# An antibody Fv against an Actinomycetes tetratricopeptide repeat-containing protein

Target sequence: MTETPEGPELRYDPHTLRETTTADAAPHVTRLQGEIRGADDETGELLARGDLVDLLRVTGALDEALDEANAAVDRAEIAGTAAQQHLARLRLARVQQWRGAFVESNPVYTELLAAASQFGPVVDAFTHQHAGENDFDQEHWDDAREHFARALAIRERLELDEAESSRTALRAVERRPREGS

Starting Fv, numbered sequentially along each chain: VH: DVQLQESGPSLVKPSQTLSLTCSVTGDFMQLLKWSWIRKFPGNRLEYMGYVGKLGFASYNPSLKSRISITRDTSKNQYYLDLNSVTTEDTATYYCANYGKAYWGQGTLVTVSA VL: DIVLTQSPATLSVTPGNSVSLSCRASQSVGNKLHWYQQKSHESPRLLIKAATNLISGIPSRFSGSGSGTDFTLSINSVETEDFGMYFCQQSESEPFTFGGGTKLEIK

A model of the two together, with the target as the first chain:
């Protein structure tokens, strides 16, 4: 119990709008794999799978992140609620976005945005934030601005910690000229 | 919405480890950062630290040699372990999200022989 | 650590009157100063974030002002449910710190 605390904090880069970390992924991958195996139910399993996808993505292991994201989508289709399926597909689209695979990510974001409000405001904000980041990576500034503003409005109303990420994203896109879509 | 509930012992002996659990309800638990705060007799509040989405933690330096904050995502639970307690660790312990808009009810922990 | 000094320690007020509570930081915290209310036997309640931003659901008689090192929480026309402890907290520099509190009590 006297061990050094686990790795450095995730940072949200205000210029790229991507999470960064200097942490060594290996011990966290092992821990999350154990949580997946030890989950008491499908909800716990899917949550731990989502964290594993996110960890692999933020540490740059994008091929592994893609494999795990596909597995999580498959698992959610078998055993997950509609909301869990939505979130698994959202994480897959984020991995494709970070890979620059917009032919793959764009149609998924279109479908997810159409469904986002069905699963409550937290999922709605999460979906819009990441759709905005997908648009930001493609220099679709007006679309990105709209998504970030919606995510921010929801997150501020609910007093969610992630409102700061939405503010940062909105500031980043506001430094860009206005354009048509 | 988000609801938080602290659980654990109300009495701990000096030199032992104080271990508390925060149980969180809500469909978005994994999207938030979660912290521990304590209130001493005399109304002094102390931020203890937090654990984030991927299990990365940050601690108040005054506690860094004694504290561990961890999570089990599959159980929607966050944990506080505080080692080598003394009577000066007697306080009401709260779990709260990082921005501290959502708080648990608090649990009084007394450190006494 | 950034020290937050709240004054006065106790403030007695007749309902209907207005009050101001002070929080002074030992170094600049920009606008990263937050205000909480805590009534007896309750958890703290966030009132104002980022010096001036009133939290949804908090009555409009509460307002915040200031930046840098000097901050004020104002309550216009105090009501009986407003009595209790008020704390400021900074989030500019870890470790985050709280002020010692101001007790608002009936005169």
């Amino acid at each position: 119990m006297t061990e050094t605390p686990e790795g450095p904090e995730l940072r949200y880069d205000p210029h790229t709008l991507r999470e960064t970390t200097t942490a060594d992924a290996a011990p966290h991958v092992t821990r999350l794999q154990g949580e997946i195996r030890g989950a008491d139910d499908e909800t716990g399993e899917l949550l731990a799978r989502g964290d594993l996808v996110d960890l692999l993505r933020v540490t740059g292991a994008l091929d592994e992140a893609l494999d795990e994201a596909n597995a999580a989508v498959d698992r959610a289709e078998i055993a997950g609620t509609a909301a869990q399926q939505h979130l698994a597909r959202l994480r897959l689209a984020r991995v494709q976005q970070w890979r620059g695979a917009f032919v793959e990510s764009n149609p998924v974001y279109t479908e997810l945005l159409a469904a986002a409000s069905q699963f409550g405001p937290v999922v709605d904000a999460f979906t819009h934030q990441h759709a905005g980041e997908n648009d930001f990576d493609q220099e679709h500034w007006d679309d990105a601005r709209e998504h970030f503003a919606r995510a921010l409005a929801i997150r501020e109303r609910l007093e969610l910690d992630e409102a700061e990420s939405s503010r940062t994203a909105l500031r980043a896109v506001e430094r860009r000229p206005r354009e048509g879509s | 919405d988000v609801q938080l509930q602290e659980s654990g012992p109300s009495l701990v002996k000096p030199s032992q480890t104080l271990s508390l659990t925060c149980s969180v309800t809500g469909d978005f638990m994994q999207l938030l950062k979660w912290s521990w705060i304590r209130k001493f007799p005399g109304n002094r509040l102390e931020y203890m630290g937090y654990v984030g989405k991927l299990g990365f933690a940050s601690y108040n330096p005054s506690l860094k040699s004694r504290i561990s904050i961890t999570r089990d995502t599959s159980k929607n639970q966050y944990y506080l372990d505080l080692n080598s307690v003394t009577t000066e660790d007697t306080a009401t312990y709260y779990c709260a999200n990082y921005g501290k808009a959502y708080w648990g009810q608090g649990t009084l922990v007394t450190v006494s022989a | 650590d950034i020290v937050l000094t709240q004054s006065p320690a106790t403030l007695s007020v007749t309902p209907g009157n207005s009050v101001s509570l002070s929080c002074r930081a030992s170094q600049s915290v920009g606008n990263k100063l937050h205000w909480y209310q805590q009534k007896s036997h309750e958890s703290p309640r966030l009132l104002i974030k980022a010096a001036t931003n009133l939290i949804s659901g908090i009555p409009s008689r509460f307002s915040g002002s200031g930046s840098g090192t000097d901050f004020t929480l104002s309550i216009n026309s105090v009501e009986t449910e407003d009595f209790g402890m008020y704390f400021c907290q900074q989030s500019e520099s870890e470790p985050f710190t709280f002020g010692g509190g101001t007790k608002l009590e009936i005169k």

All structures and effects on binding were computed, not measured.

## CDR-H3 and the end of CDR-H2

Predicted binding under VH Y98→R was preserved. In CDR-H3, arginine traded a backbone hydrogen bond to target D161 for packing and a salt bridge. The pose shifted and VH N97 lost its own bond to D161, perhaps offsetting the new charge pair. The mutation was not kept.

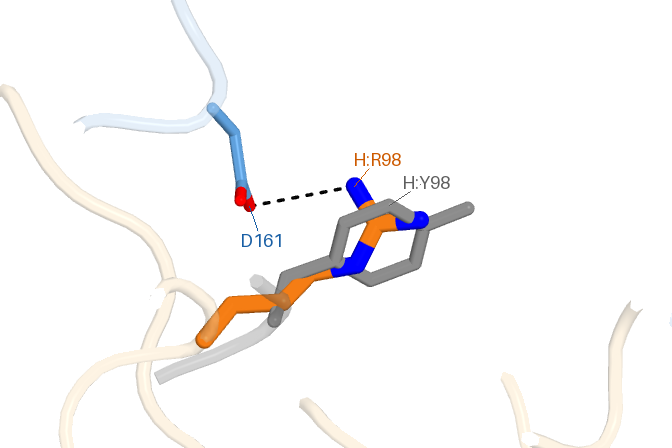
VH Y98→R beside target D161, with the old side chain gray, the new one orange and target residues blue. These views use one predicted model apiece and draw its polar contacts as dashes; the text follows the consensus of the predictions, so the two can differ.

The model suggested that VH N97→I left affinity about where it was. Isoleucine could not replace the asparagine's hydrogen bond to target D161, and VH G99 also lost that partner as the pose moved. Both bonds seemed dispensable here. N97 stayed.

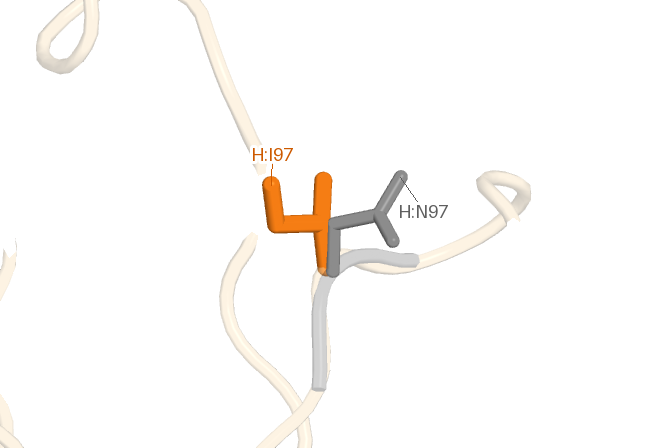
VH N97→I, with the old binder laid onto the new pose and no target residue near enough to draw.

With VH Y59→V, the modelled interface was about as strong as before. This CDR-H2 tyrosine had no steady contact to lose, and valine only grazed target E6. The starting design remained the reference.

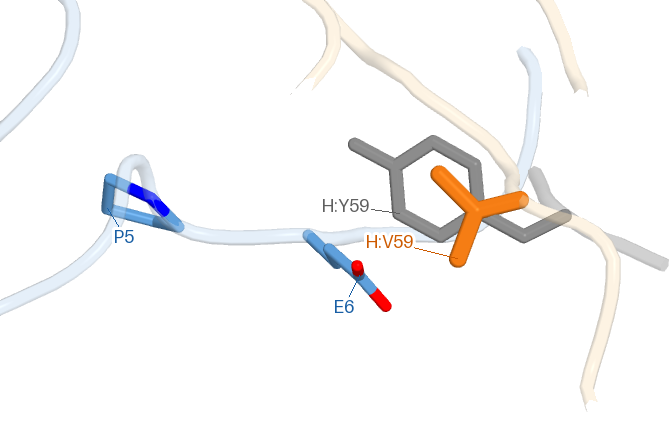
VH Y59→V near target P5 and E6.

## CDR-H1 and the middle of CDR-H2

VH Q30→H was predicted to bind better. In CDR-H1, glutamine had rested on target L47 and hydrogen-bonded to D51; histidine lay against V122 instead, while VH L54 gained target V58. The added nonpolar contact may have outweighed the lost bond. This became the best design so far.

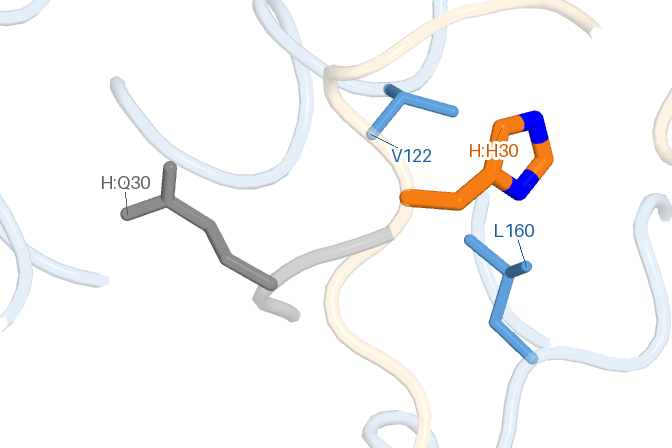
VH Q30→H with target V122 and L160, the old binder laid onto the new pose.

Against that design, the predicted hold of VH L54→H was far looser. The CDR-H2 leucine had contacted target L10, D54, L55 and V58, with a backbone hydrogen bond to R31. In a shifted pose, histidine retained only D54. A polar ring probably suited this largely aliphatic patch poorly, and it was dropped.

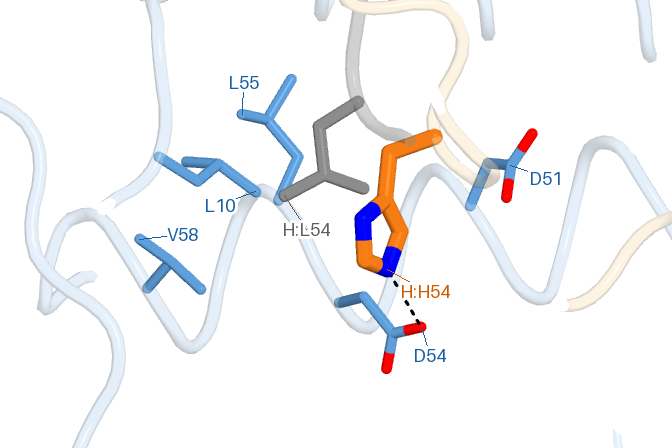
VH L54→H among target L10, D51, D54, L55 and V58.

The prediction for VH L32→N + VH Y102→F was a large loss. L32 had lain against target L160 and D161, and Y102 had hydrogen-bonded to the backbone of target L158. The pair removed a hydrophobic side chain and a hydroxyl, but the model could not place the variant reliably, and neither mutation could be blamed alone. Both were discarded.

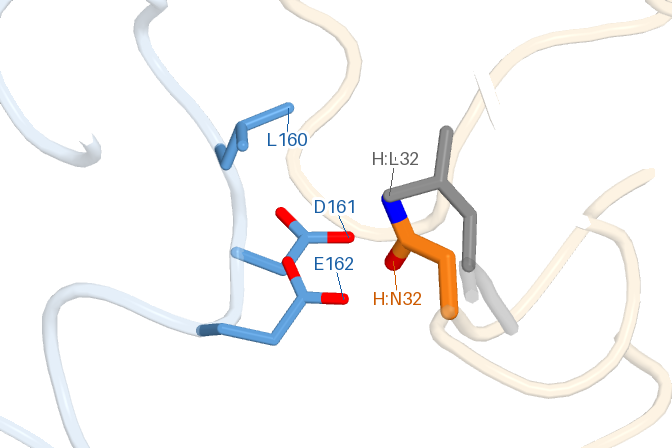
VH L32→N near target L160, D161 and E162.

Modelled binding under VH H30→M + VL F96→R was impaired. As the pose shifted, position 30 moved from target V122 to L47, and VH L54 lost target V58. VL position 96, in CDR-L3, made no steady target contact with either side chain, though an indirect effect remained possible. The cause was unresolved, and neither mutation was kept.

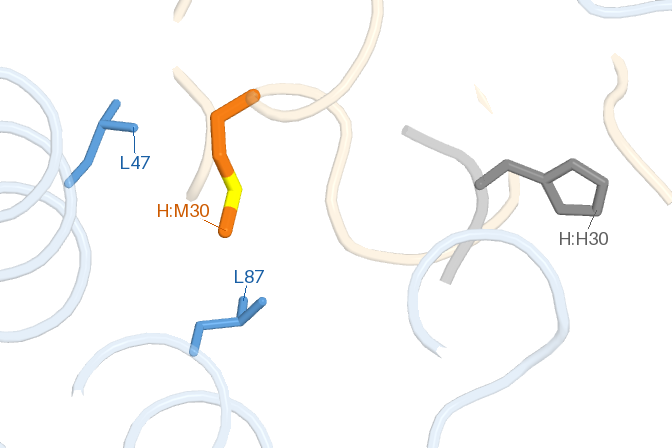
VH H30→M with target L47 and L87, the old binder laid onto the new pose.

## Around target D161

The model suggested that VH Y98→R, now alongside H30, left affinity far lower. Tyrosine had both packed against target D161 and bonded to it through the backbone. Arginine again formed a salt bridge, and VH N97 again lost its hydrogen bond. These similar contacts did not explain why a previously neutral mutation was now costly. Y98 was retained.

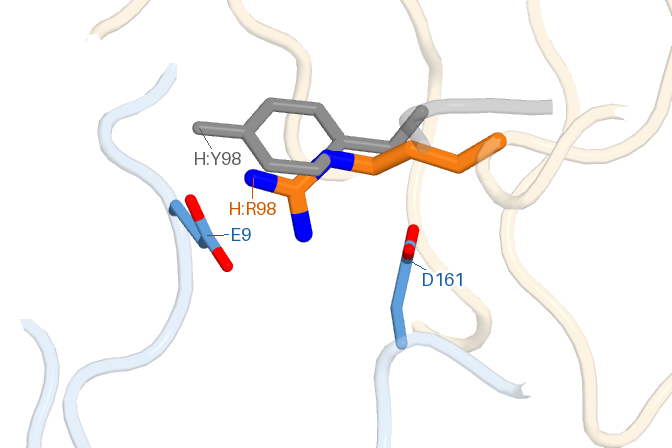
VH Y98→R with target E9 and D161.

VH L32→Y left the predicted strength of the interface intact. The larger ring kept target D161 but lost L160. Elsewhere, VH F28 gained target V123, while framework VH R71 lost its salt bridge to target D51. Gains and losses may have balanced, and leucine stayed.

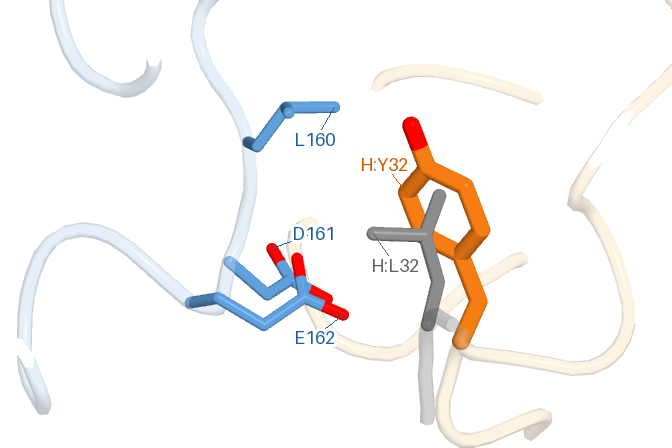
VH L32→Y beside target L160, D161 and E162.

## CDR-H2 and the target's N-terminal loop

VH Y59→W was computed to be roughly equivalent to the best design so far. Tryptophan reached target P5 and E6, where tyrosine had no steady partner, and the pose shifted. Since neither shrinking nor enlarging this side chain mattered, it appeared peripheral and was left unchanged.

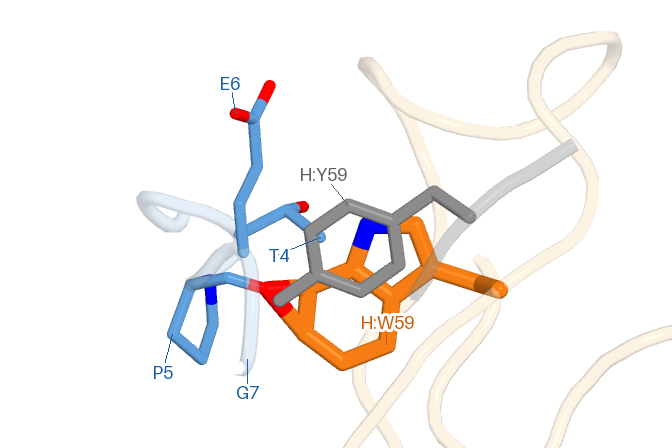
VH Y59→W along target T4, P5, E6 and G7.

Compared with the best design so far, the predicted hold of VH G55→N was firmer. Glycine had only brushed target H28 and R31; asparagine made a backbone-to-backbone hydrogen bond with target G7. The pose shifted, and VH L54 lost target R31, D54 and V58. VH F28 gained target A83, L87 and V123, but it had also done so in losing variants. Because the new bond used no side-chain atoms, asparagine may have acted through loop shape. It was carried forward.

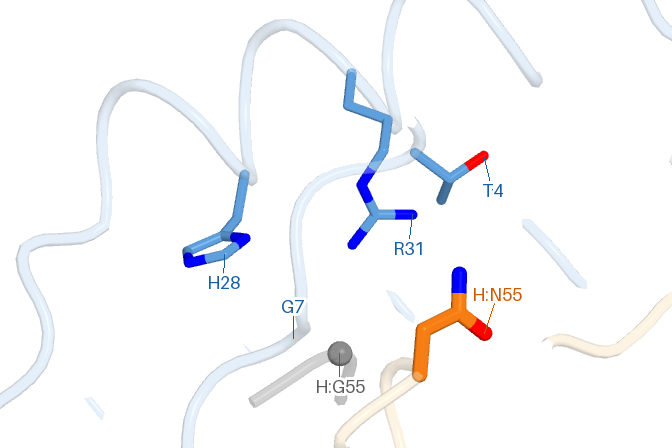
VH G55→N with target T4, G7, H28 and R31.

The prediction for VH F56→Y was essentially no change. Both rings lay along target G7, P8 and E9, and the hydroxyl found no new partner. Phenylalanine was kept.

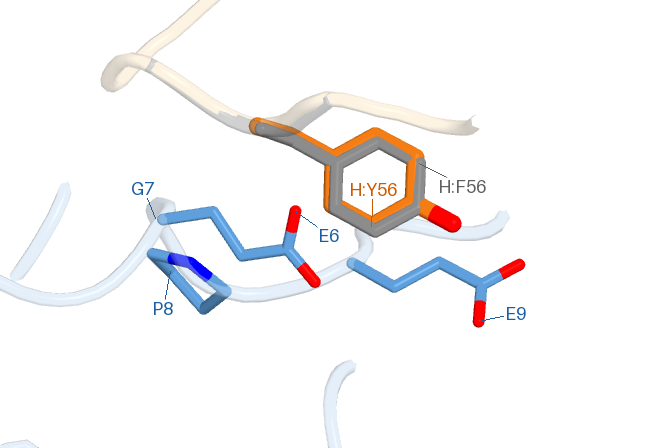
VH F56→Y against target E6, G7, P8 and E9.

## CDR-H1 and CDR-H3

Predicted binding under VH F28→L + VH G99→S was improved. The smaller leucine touched target V122 in place of A83, L87 and V123. Serine exchanged glycine's backbone bond to target D161 for packing on it and a hydrogen bond to the backbone of target E159. VH K33 gained a salt bridge to D161, while VH Y98 lost its backbone bond there. The acidic loop may have been better matched, but neither mutation was tested alone. Both entered the best design so far.

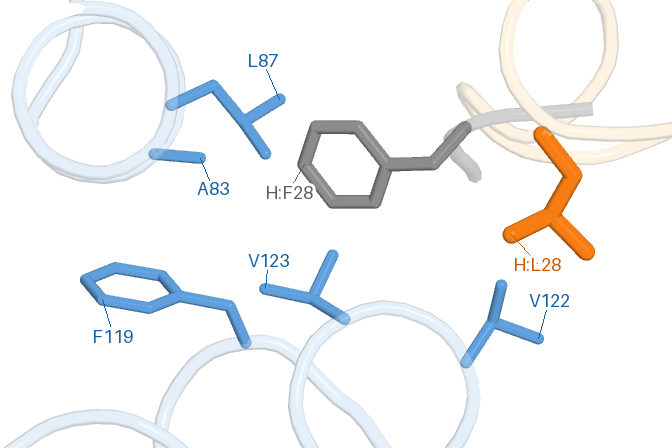
VH F28→L near target A83, L87, F119, V122 and V123.

## CDR-H2 at positions 54 and 56

The model suggested that VH L54→M left affinity lower. Methionine kept target P8, D51 and L55 but exchanged L10 for D54. Histidine had also lost L10, so branched leucine may fit this patch in a way that neither replacement could. L54 stayed.

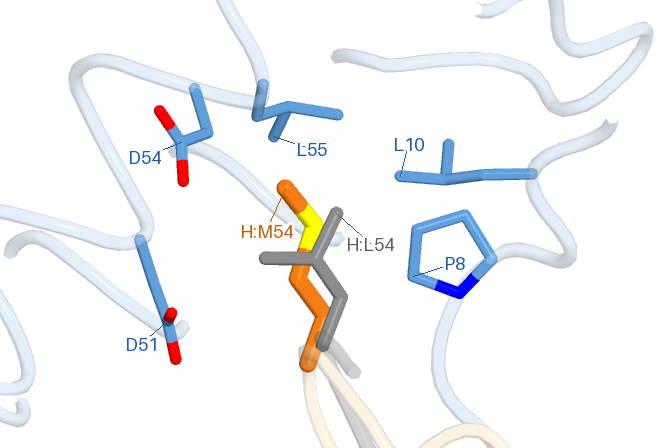
VH L54→M among target P8, L10, D51, D54 and L55.

VH F56→Y, on the updated design, left the modelled interface about as strong. The ring again covered target G7, P8 and E9. VH K53 gained a salt bridge to target D54 but also approached the like-charged R57, possibly cancelling the benefit. The mutation was not adopted.

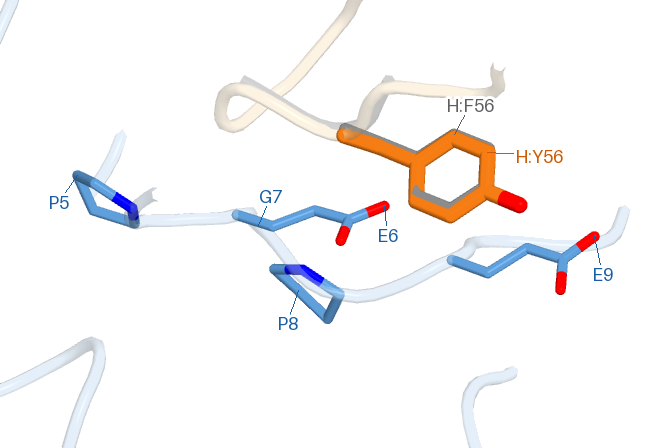
VH F56→Y beside target P5, E6, G7, P8 and E9.

## What the target wants from a binder

The best design overall carried VH F28→L + Q30→H + G55→N + G99→S. It was predicted to bind far better than the start, with a confidently modelled interface.

Final sequence: VH: DVQLQESGPSLVKPSQTLSLTCSVTGDLMHLLKWSWIRKFPGNRLEYMGYVGKLNFASYNPSLKSRISITRDTSKNQYYLDLNSVTTEDTATYYCANYSKAYWGQGTLVTVSA VL: DIVLTQSPATLSVTPGNSVSLSCRASQSVGNKLHWYQQKSHESPRLLIKAATNLISGIPSRFSGSGSGTDFTLSINSVETEDFGMYFCQQSESEPFTFGGGTKLEIK

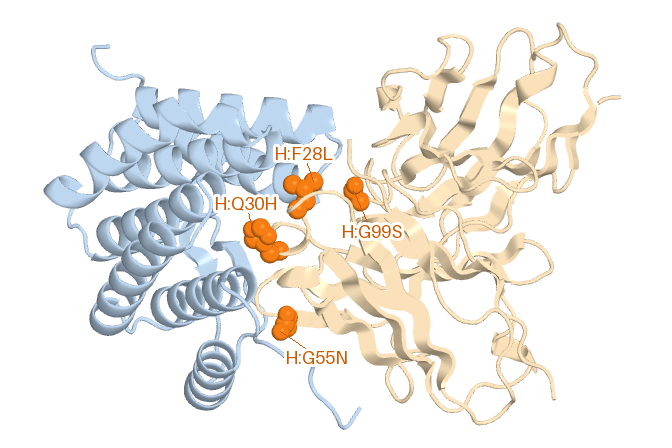
The final complex, with the target pale blue, the binder pale orange and side chains that differ from the start as orange spheres.

On the target's helices and N-terminal loop, the predictions favored mostly nonpolar contacts. VH L54 met target P8, L10, D51 and L55, while VH L28 and L31 covered target V122, with L31 also on F126. Histidine was preferred at VH 30, where it finally rested on target L47. Either phenylalanine or tyrosine served at VH 56. Asparagine was favored over glycine at VH 55, despite having no steady contact in the final model.

Around target L158 to D161, the predictions favored hydrogen-bond donors and lysines. VH S99 and Y102 bonded to the target backbone, VH K33 paired with target D161, and VL K49 with target E159. VH L32 and Y98 added packing. On the helical side, VH R71 paired with target D51.

The predictions argued against histidine or methionine at VH 54, arginine at VH 98, and the pairs VH L32→N + Y102→F and VH H30→M + VL F96→R. A new salt bridge or a longer reach did not by itself ensure better predicted binding.